The starting design is an antibody Fv modelled against the ribosomal silencing factor RsfS from Alphaproteobacteria.

Target sequence: MIDVVLDSLDDAKAENTVAIDITGKSSLSDHMVVTSGRSHRHVGAVADQLMRALKDEGYGSPRVEGLPHCDWVLVDGGDVIVHIFRPEVREFYNIEKMWQAEFSDNPN

Starting design: VH: EVQLQQSGAELVKPGASVKISCKASGYISIYDDINWVKQSRGKSLEWIGYIVLGNGNTNYNQRFKGKATLTVDKSSSTAYIQLNSLTSEDSAVYYCARAEGLSPFVMDYWGQGTSVTVSS VL: DIVMTQTTSSLSASLGDRVTISCRASQDIDNRLNWYQQKPDGTVKLLLYYTSTLHSGVPSRFSGSGSGTDYSLTISNLEPEDIATYYCQQGENLLLTFGGGTKLEIK

This is the structural model for those sequences.
């Protein structure tokens, strides 16, 4: 699944793609992928292409949230969870740090 | 459903600091954020900033940098705003408001508000 | 900064009326426009988001429209519980901003 996801994101010209191995940290998923589209329209196009790619490879219809507004789209393929952001929104939430040990806790 | 419970009203002297809590309960995710909004008497709503529950990452309105500090306790889903060096201009009602991660910038549930009165 | 303008600060209407509250942005916000209701007791609730999407539990007599820089909130069949101040808010950029509010009163 992860290879299909990464190929689709590259084909759709998604930007700054990061794949994080979360095996053992989540009971449902092995990878989290974070990427960007240049605009809300590009985010939507990236998401649509990914949904079609997953269906075409026989993984079925993924759970999708964040359409049609496309500030932040979630494509949940089960084994791989994909987050597609507008760049400004990605910067705010910085969710890839939530799964990296150095920033998983906010010390107080 | 989401509920946001804020700490009670504060009456404080100029120069003091105050810390307001906002406890989130119900359907809350680590991807959610808590926004803080100020409303002075008879005035509009003014966005202070937000904090992401899962990683404590913050973004501030430039006007409130140095005035406000946002923190979070992830284990209790409680967000905090600390207001420093209080003056009469800081007297206002302060709201917390949740934004669900996938719907950023949309404040879908609000706390009841906390009145801060700065007087000598 | 994106300045949000509600030119009508106060509005009086009768029960059963249809009222429209306007909101203008200083630049295109691409439908990233939300509406909030603040009751006289200070309670704030989301009404609509992304211009026209009704938040859960909001009565269908509330509706929103607009695009670009010009947006509106419409309340059909005005009820006593609709006495409130209505704020628009943009979510297009990093600095969230609100309109000045429109206070709705029943005459």
């Amino acid at each position: 699944m992860i290879d299909v996801v990464l190929d689709s994101l590259d084909d759709a010209k998604a930007e700054n793609t990061v794949a994080i191995d979360i095996t053992g940290k989540s009971s449902l998923s092995d990878h989290m992928v974070v990427t960007s589209g240049r605009s809300h329209r590009h985010v939507g196009a990236v998401a649509d292409q990914l949904m079609r790619a997953l269906k075409d490879e026989g993984y079925g219809s993924p759970r999708v949230e964040g359409l049609p507004h496309c500030d932040w789209v979630l494509v949940d393929g089960g084994d791989v969870i994909v987050h597609i952001f507008r760049p400004e929104v990605r910067e705010f939430y910085n969710i890839e740090k939530m799964w990296q040990a150095e920033f998983s806790d906010n010390p107080n | 459903e989401v509920q946001l419970q804020q700490s009670g009203a504060e009456l404080v002297k100029p120069g003091a600091s105050v810390k307001i809590s906002c406890k989130a309960s119900g359907y809350i995710s680590i991807y959610d954020d808590i926004n803080w909004v100020k409303q002075s008497r008879g005035k509009s709503l003014e966005w202070i900033g937000y904090i992401v529950l899962g990683n404590g990452n913050t973004n501030y309105n430039q006007r409130f940098k140095g005035k406000a500090t946002l923190t979070v306790d992830k284990s209790s889903s409680t967000a905090y705003i600390q207001l420093n060096s209080l003056t009469s201009e800081d007297s206002a009602v302060y709201y917390c408001a949740r934004a669900e991660g996938l719907s950023p910038f949309v404040m879908d549930y609000w706390g009841q508000g906390t009145s801060v009165t700065v007087s000598s | 900064d994106i300045v949000m303008t509600q030119t009508t600060s106060s509005l009086s209407a009768s029960l059963g009326d249809r009222v429209t509250i306007s909101c203008r942005a200083s630049q295109d916000i691409d439908n990233r426009l939300n509406w909030y209701q603040q009751k006289p007791d200070g309670t704030v609730k989301l009404l609509l988001y992304y211009t026209s999407t009704l938040h859960s539990g909001v009565p269908s007599r509330f509706s929103g429209s607009g695009s670009g820089t010009d947006y509106s909130l419409t309340i059909s069949n005005l009820e006593p519980e609709d006495i409130a101040t209505y704020y628009c808010q943009q979510g297009e950029n990093l600095l969230l901003t609100f309109g000045g509010g429109t206070k709705l009163e029943i005459k």

Numbering is sequential along each chain. Binder residues carry VH or VL, and all others are the target's. VH CDR-H1 and CDR-H2 cover the helical residues F92, Y93, I95 and M98, while CDR-H3 reaches across to E65, W72 and L74 on the strands. VL meets H40, the loop holding H69 and D71, and R86. Every structure here, and every gain, loss or tie, is computed rather than measured.

The first substitution, VL E92->F, removes a glutamate that forms a salt bridge and a backbone hydrogen bond with target R86. If it is made, the binder is predicted to bind about equally well. The phenylalanine only grazes R86, so the salt bridge appears dispensable.

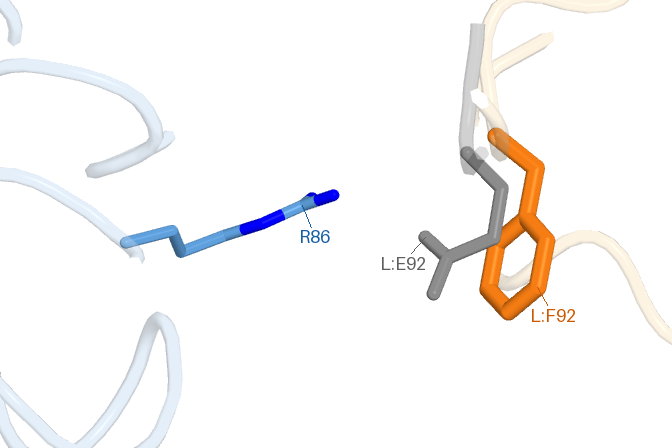
VL E92->F beside target R86, with the old side chain gray, the new one orange and target residues blue. In every panel, a dashed line is a polar contact in that particular model; the text follows the consensus of the predictions, so the two can differ.

VH G56->T changes a CDR-H2 glycine with no lasting target contact. If the binder is given it, it will likely bind no differently. The threonine makes no lasting contact either.

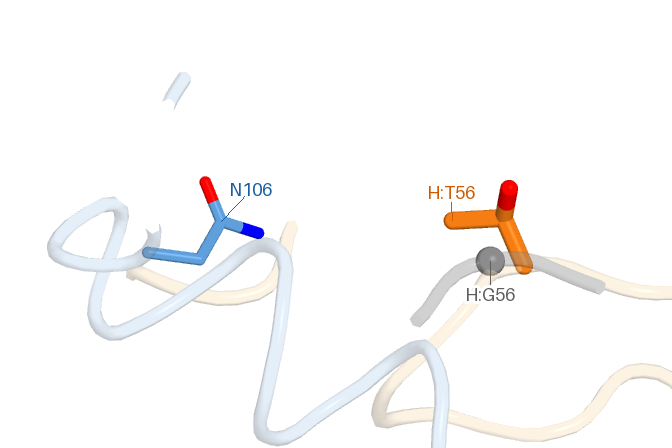
VH G56->T with target N106.

VH S103->Y replaces a CDR-H3 serine that also stays clear of the target. This variant is predicted to perform better than the start and becomes the current lead. The tyrosine hydrogen-bonds to the G66 backbone and rests against G66 and H69, and VL Y49 now meets H69. The longer reach to this loop plausibly helps, although VL R32 loses its salt bridge to D71.

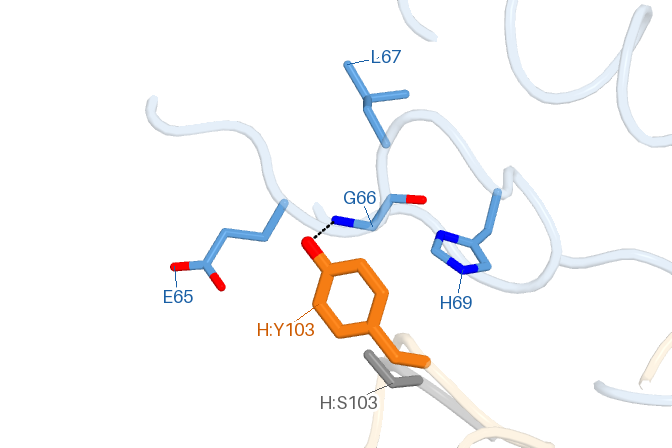
VH S103->Y with target E65, G66, L67 and H69.

VH Y103->R/P104->L replaces that tyrosine and a proline lying against D71 and Y93. Should the pair be adopted, the target is expected to be held more weakly. The arginine finds no stable partner, the leucine meets V89 and Y93, and VH F105 loses D71 and V89. Losing the rigid proline may unsettle the loop, but neither substitution is isolated.

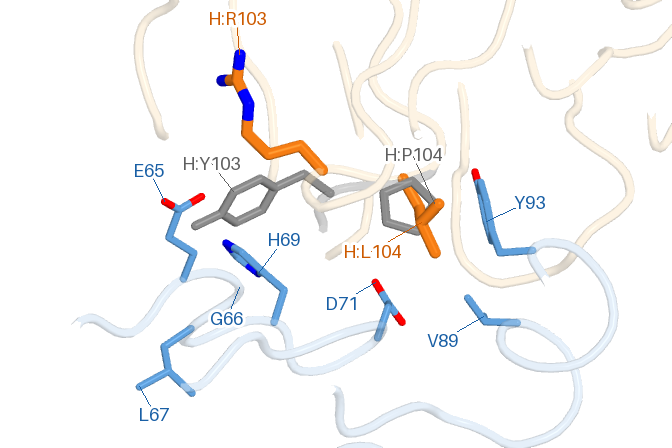
VH Y103->R/P104->L with target G66, H69, D71, V89 and Y93.

In VH N55->H/VL L94->R, the asparagine bonds to the Y93 backbone and touches M98, while the leucine contacts E88 and F92. The pair leaves the predicted hold looser than the current lead's. Histidine keeps both asparagine contacts, whereas arginine keeps F92 but gains no salt bridge with E88. The new charge may therefore go uncompensated.

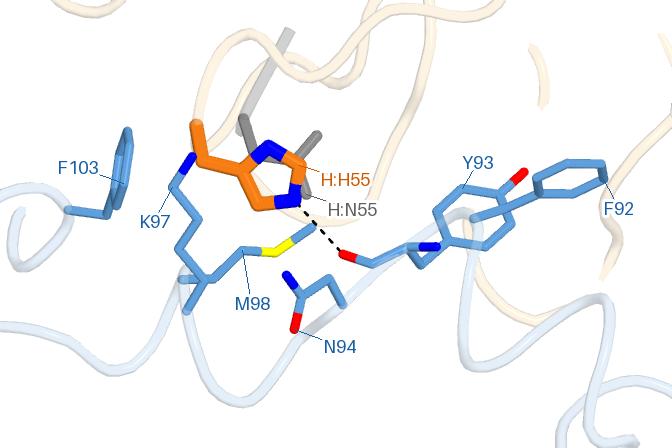
VH N55->H with target F92, Y93 and M98.

VH Y103->K alone gives up the tyrosine's contacts with G66 and H69. Should it be made, predicted recognition continues about unaltered. The lysine settles on nothing, but the VL R32 salt bridge to D71 returns and may compensate. The aromatic ring is apparently not essential.

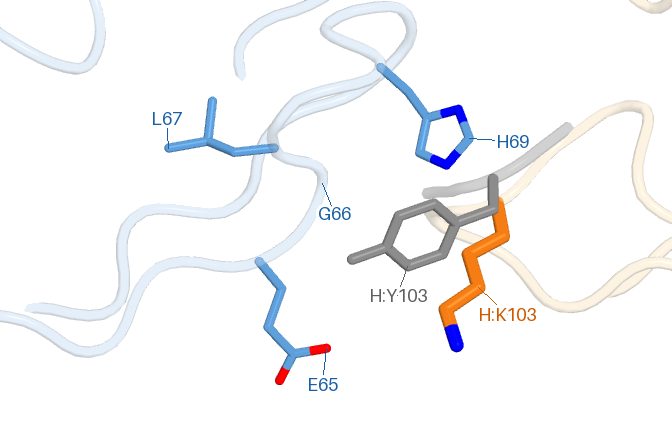
VH Y103->K with target E65, G66, L67 and H69.

VH N57->I/VL L94->M replaces an asparagine bonded to the F92 backbone and the leucine against E88 and F92. If these are made, the binder is predicted to bind far worse. No reliable bound arrangement emerges. Isoleucine's side chain cannot hydrogen-bond, which is one possible cause, though the methionine may contribute.

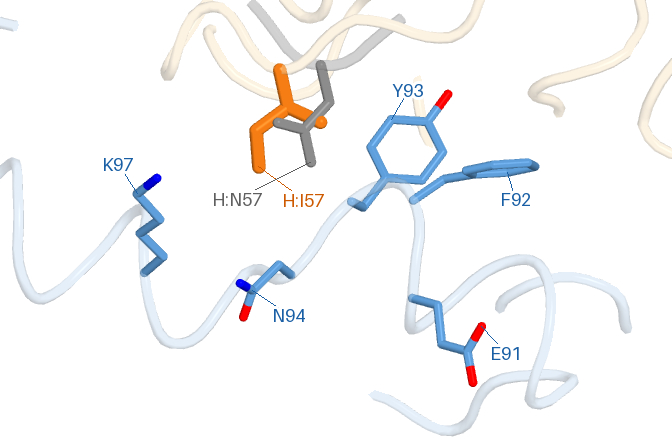
VH N57->I with target E91, F92 and Y93.

VH Y103->S/VL R32->Q reverts the tyrosine on G66 and H69 and replaces an arginine bonded to H40 and the H69 backbone. Given both, the binder is expected to bind far worse, and it cannot be placed with confidence. Serine was already the weaker choice, and changing the arginine probably strips further support from the same target loop.

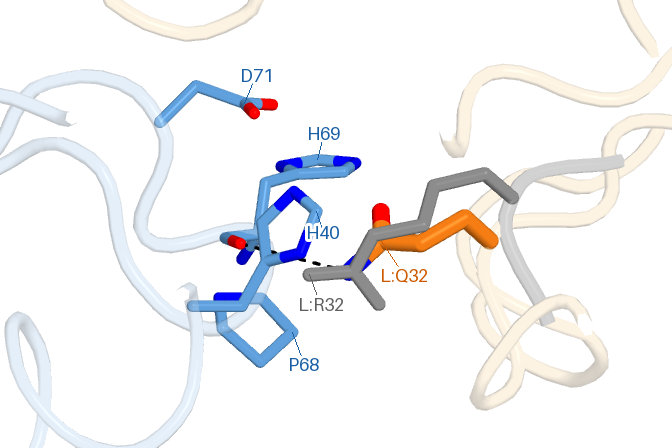
VL R32->Q with target H40, P68, H69 and D71.

VH G54->L/P104->I/VL D30->E changes a glycine skimming M98, the proline on D71 and Y93, and an aspartate skimming H40. Against the target, this variant is predicted to perform worse than the current lead. Leucine reaches I95 and M98, isoleucine meets V89 and Y93, and glutamate bonds to H40. However, VH N55 loses M98 and VH F105 loses V89, so the new contacts may come at their neighbours' expense.

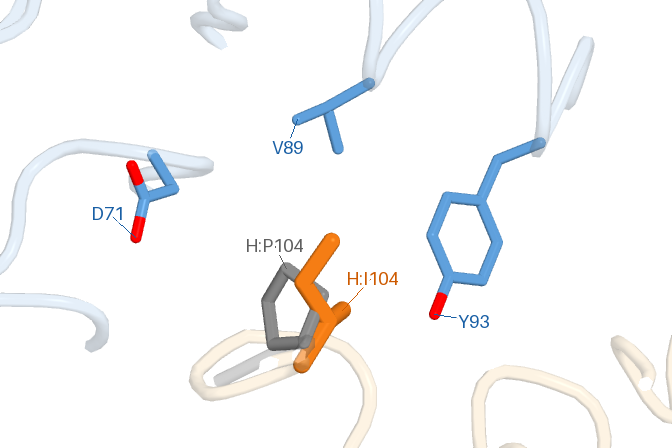
VH P104->I with target D71, V89 and Y93.

In VH Y31->L/T58->V/V106->T, the tyrosine lies against W72, I95 and M98 and bonds to W99, while the other two merely brush F92 and H69, respectively. Should the set be adopted, the modelled hold is about equally tight. Leucine retains W72 and M98, and the other contacts stay marginal. Hydrophobic cover of this patch may be enough.

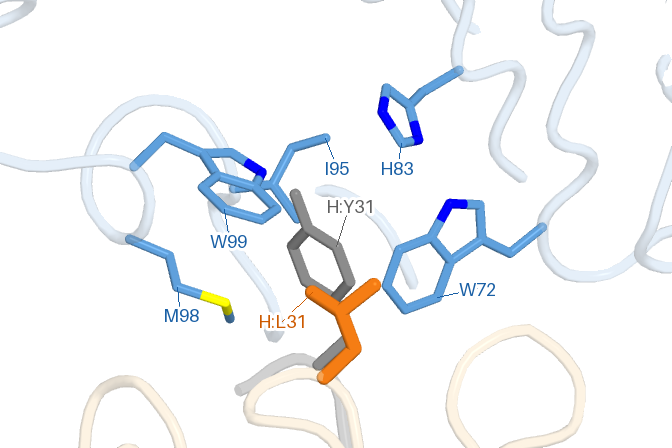
VH Y31->L with target W72, I95, M98 and W99.

VH G54->T/VL E92->Q alters the glycine near M98 and the glutamate whose backbone bonds to R86. It leaves the predicted hold far looser. Glutamine bonds to R86 and threonine makes no lasting contact, but VH V52 leaves Y93, and VH N55 and VH N57 lose their bonds to the target backbone. A branched residue replacing glycine may distort CDR-H2, although it is not tested alone.

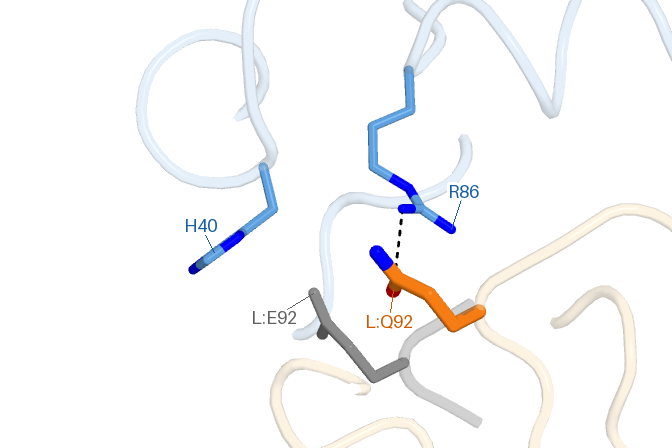
VL E92->Q with target H40 and R86.

VH Y103->T/VL R32->H again replaces the tyrosine on G66 and H69 and the arginine bridging H40 and H69. Should it be made, recognition is predicted to deteriorate. Histidine preserves the arginine's contacts, while threonine only grazes H69. The short threonine may lose the loop, and histidine is less able than arginine to compensate through D71.

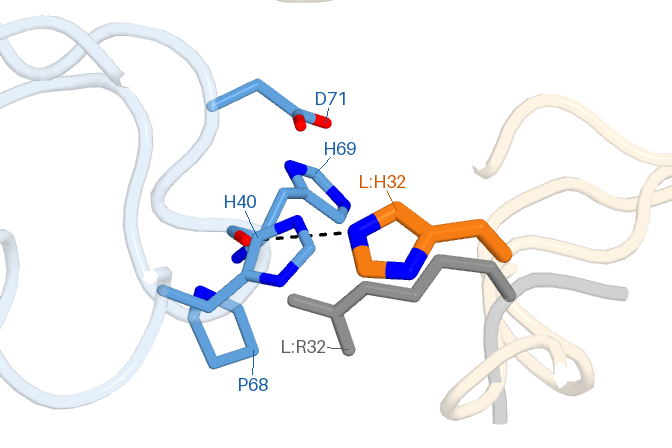
VL R32->H with target H40, P68, H69 and D71.

VH Y103->K/F105->L removes that tyrosine's loop contacts along with a phenylalanine against D71 and V89. If both are made, the binder is expected to bind about equally well. Neither new residue keeps a stable contact. VL R32 again pairs with D71, which may offset the losses.

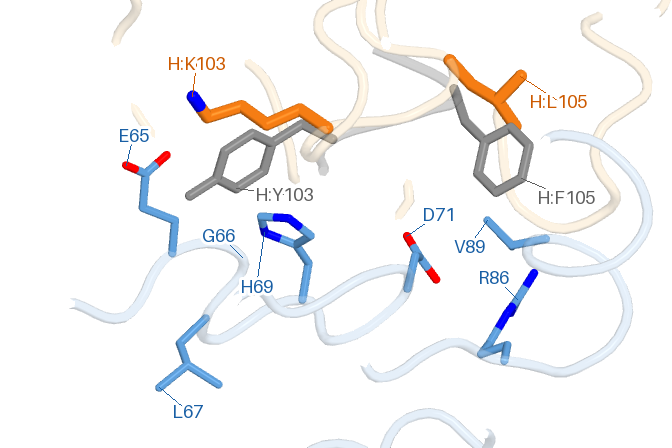
VH Y103->K/F105->L with target G66, H69, D71 and V89.

VH Y31->F/D33->E/G54->S changes the tyrosine on the W72 patch, an aspartate hydrogen-bonded to Y93, and the glycine near M98. If given all three, the binder will likely bind far worse. The model finds no dependable complex, so contacts cannot explain the drop. Like the other variants lacking VH G54, it may suffer from a strained CDR-H2.

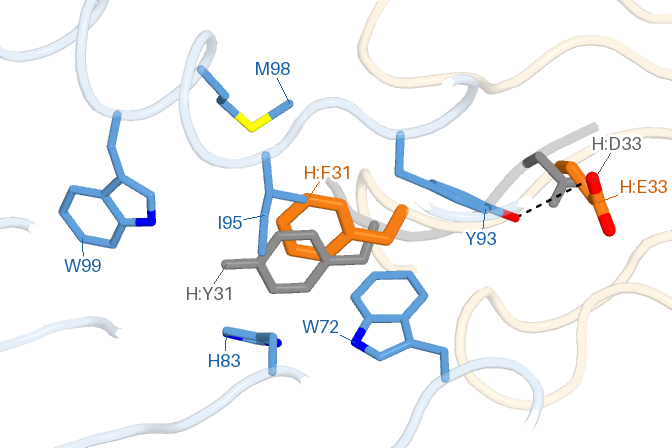
VH Y31->F/D33->E with target W72, Y93, I95, M98 and W99.

VH L102->Y/D108->K/VL L94->I replaces a leucine on E65, W72 and L74, an aspartate without lasting contact, and the leucine on E88 and F92. This variant is predicted to perform far better and becomes the current lead. The tyrosine keeps its predecessor's partners, while neither lysine nor isoleucine holds a stable contact. VH Y103 gains a hydrogen bond to E65, and VH Y31 reaches H83. A larger ring may fill the strand surface better, and lysine may suit this acidic target, but the credit cannot be divided.

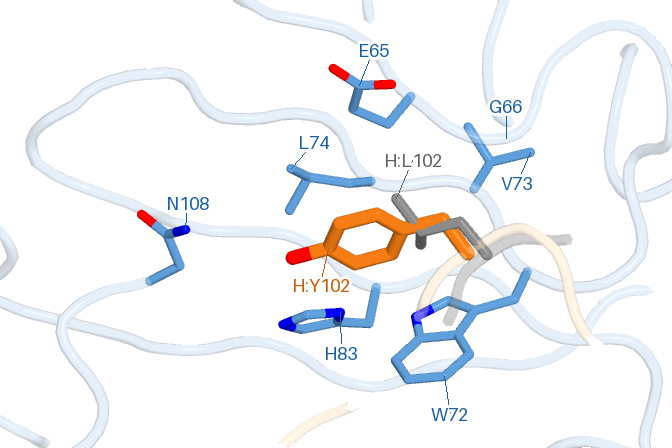
VH L102->Y with target E65, W72, L74 and H83.

VH D33->L/VL E92->F removes the hydrogen bond to Y93 and the glutamate's salt bridge with R86. Should the pair be adopted, the target is predicted to be held more tightly, and it becomes the current lead. Leucine nestles against target F92 and Y93, while the phenylalanine meets H40 and keeps a backbone bond to R86. VH I30 gains M98, and VL I94 gains E88. A nonpolar side chain plausibly suits the two target rings better than a charge. VL E92->F was neutral alone, but in a different background.

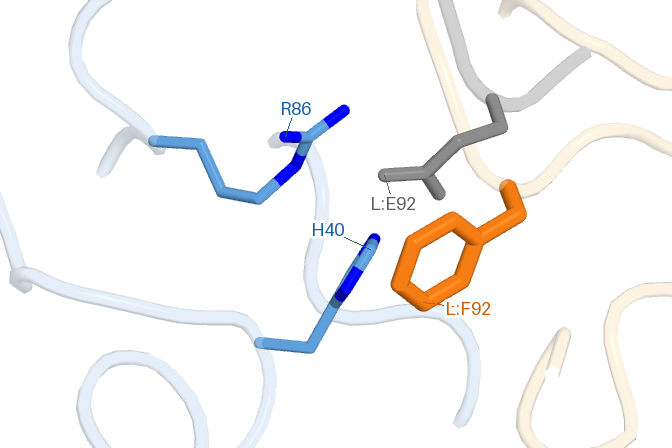
VL E92->F with target H40 and R86.

VL D30->E lengthens an aspartate that now has no lasting contact. It leaves the predicted hold about as it was. The glutamate only brushes H40, apparently too little to matter, and is not kept.

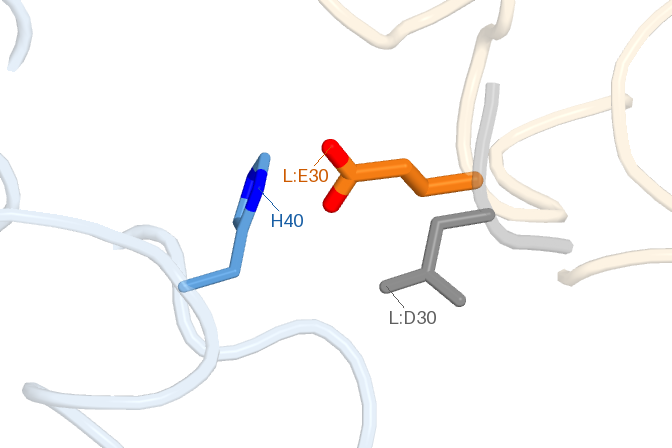
VL D30->E with target H40.

The best design carries VH D33->L/L102->Y/S103->Y/D108->K and VL E92->F/L94->I. It is predicted to bind far better than the start, with a confidently modelled interface.

Final design: VH: EVQLQQSGAELVKPGASVKISCKASGYISIYDLINWVKQSRGKSLEWIGYIVLGNGNTNYNQRFKGKATLTVDKSSSTAYIQLNSLTSEDSAVYYCARAEGYYPFVMKYWGQGTSVTVSS VL: DIVMTQTTSSLSASLGDRVTISCRASQDIDNRLNWYQQKPDGTVKLLLYYTSTLHSGVPSRFSGSGSGTDYSLTISNLEPEDIATYYCQQGFNILLTFGGGTKLEIK

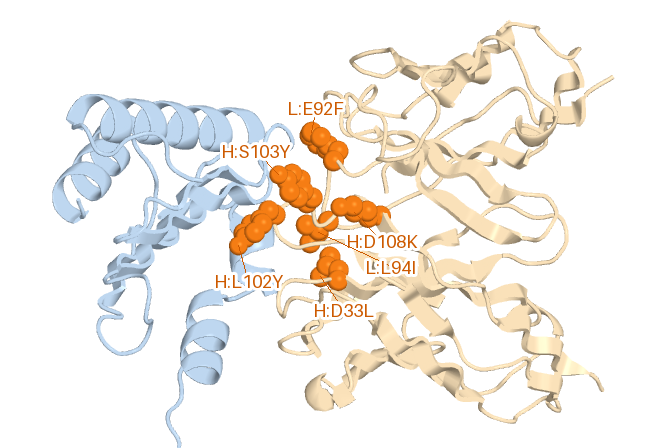
The final complex, with the target pale blue, the binder pale orange and side chains that differ from the start as orange spheres.

Against this target, the predictions favor hydrophobic cover of two surfaces. The helical face of F92, Y93, I95 and M98, with neighbouring W72, takes leucine at VH 33 and tyrosine or leucine at VH 31, with VH N55 and VH N57 bonding to its backbone. The strand surface of E65, W72 and L74 takes tyrosine at VH 102. Beside the G66 to H69 loop, VH 103 favors tyrosine over serine and tolerates lysine, while VL R32 links that loop to H40. A salt bridge to R86 appears optional.

The predictions argue for caution in replacing VH G54, VH N57, VH P104 or VL R32, or in putting arginine at VL 94. Every variant that does so fares worse, though always with other substitutions alongside.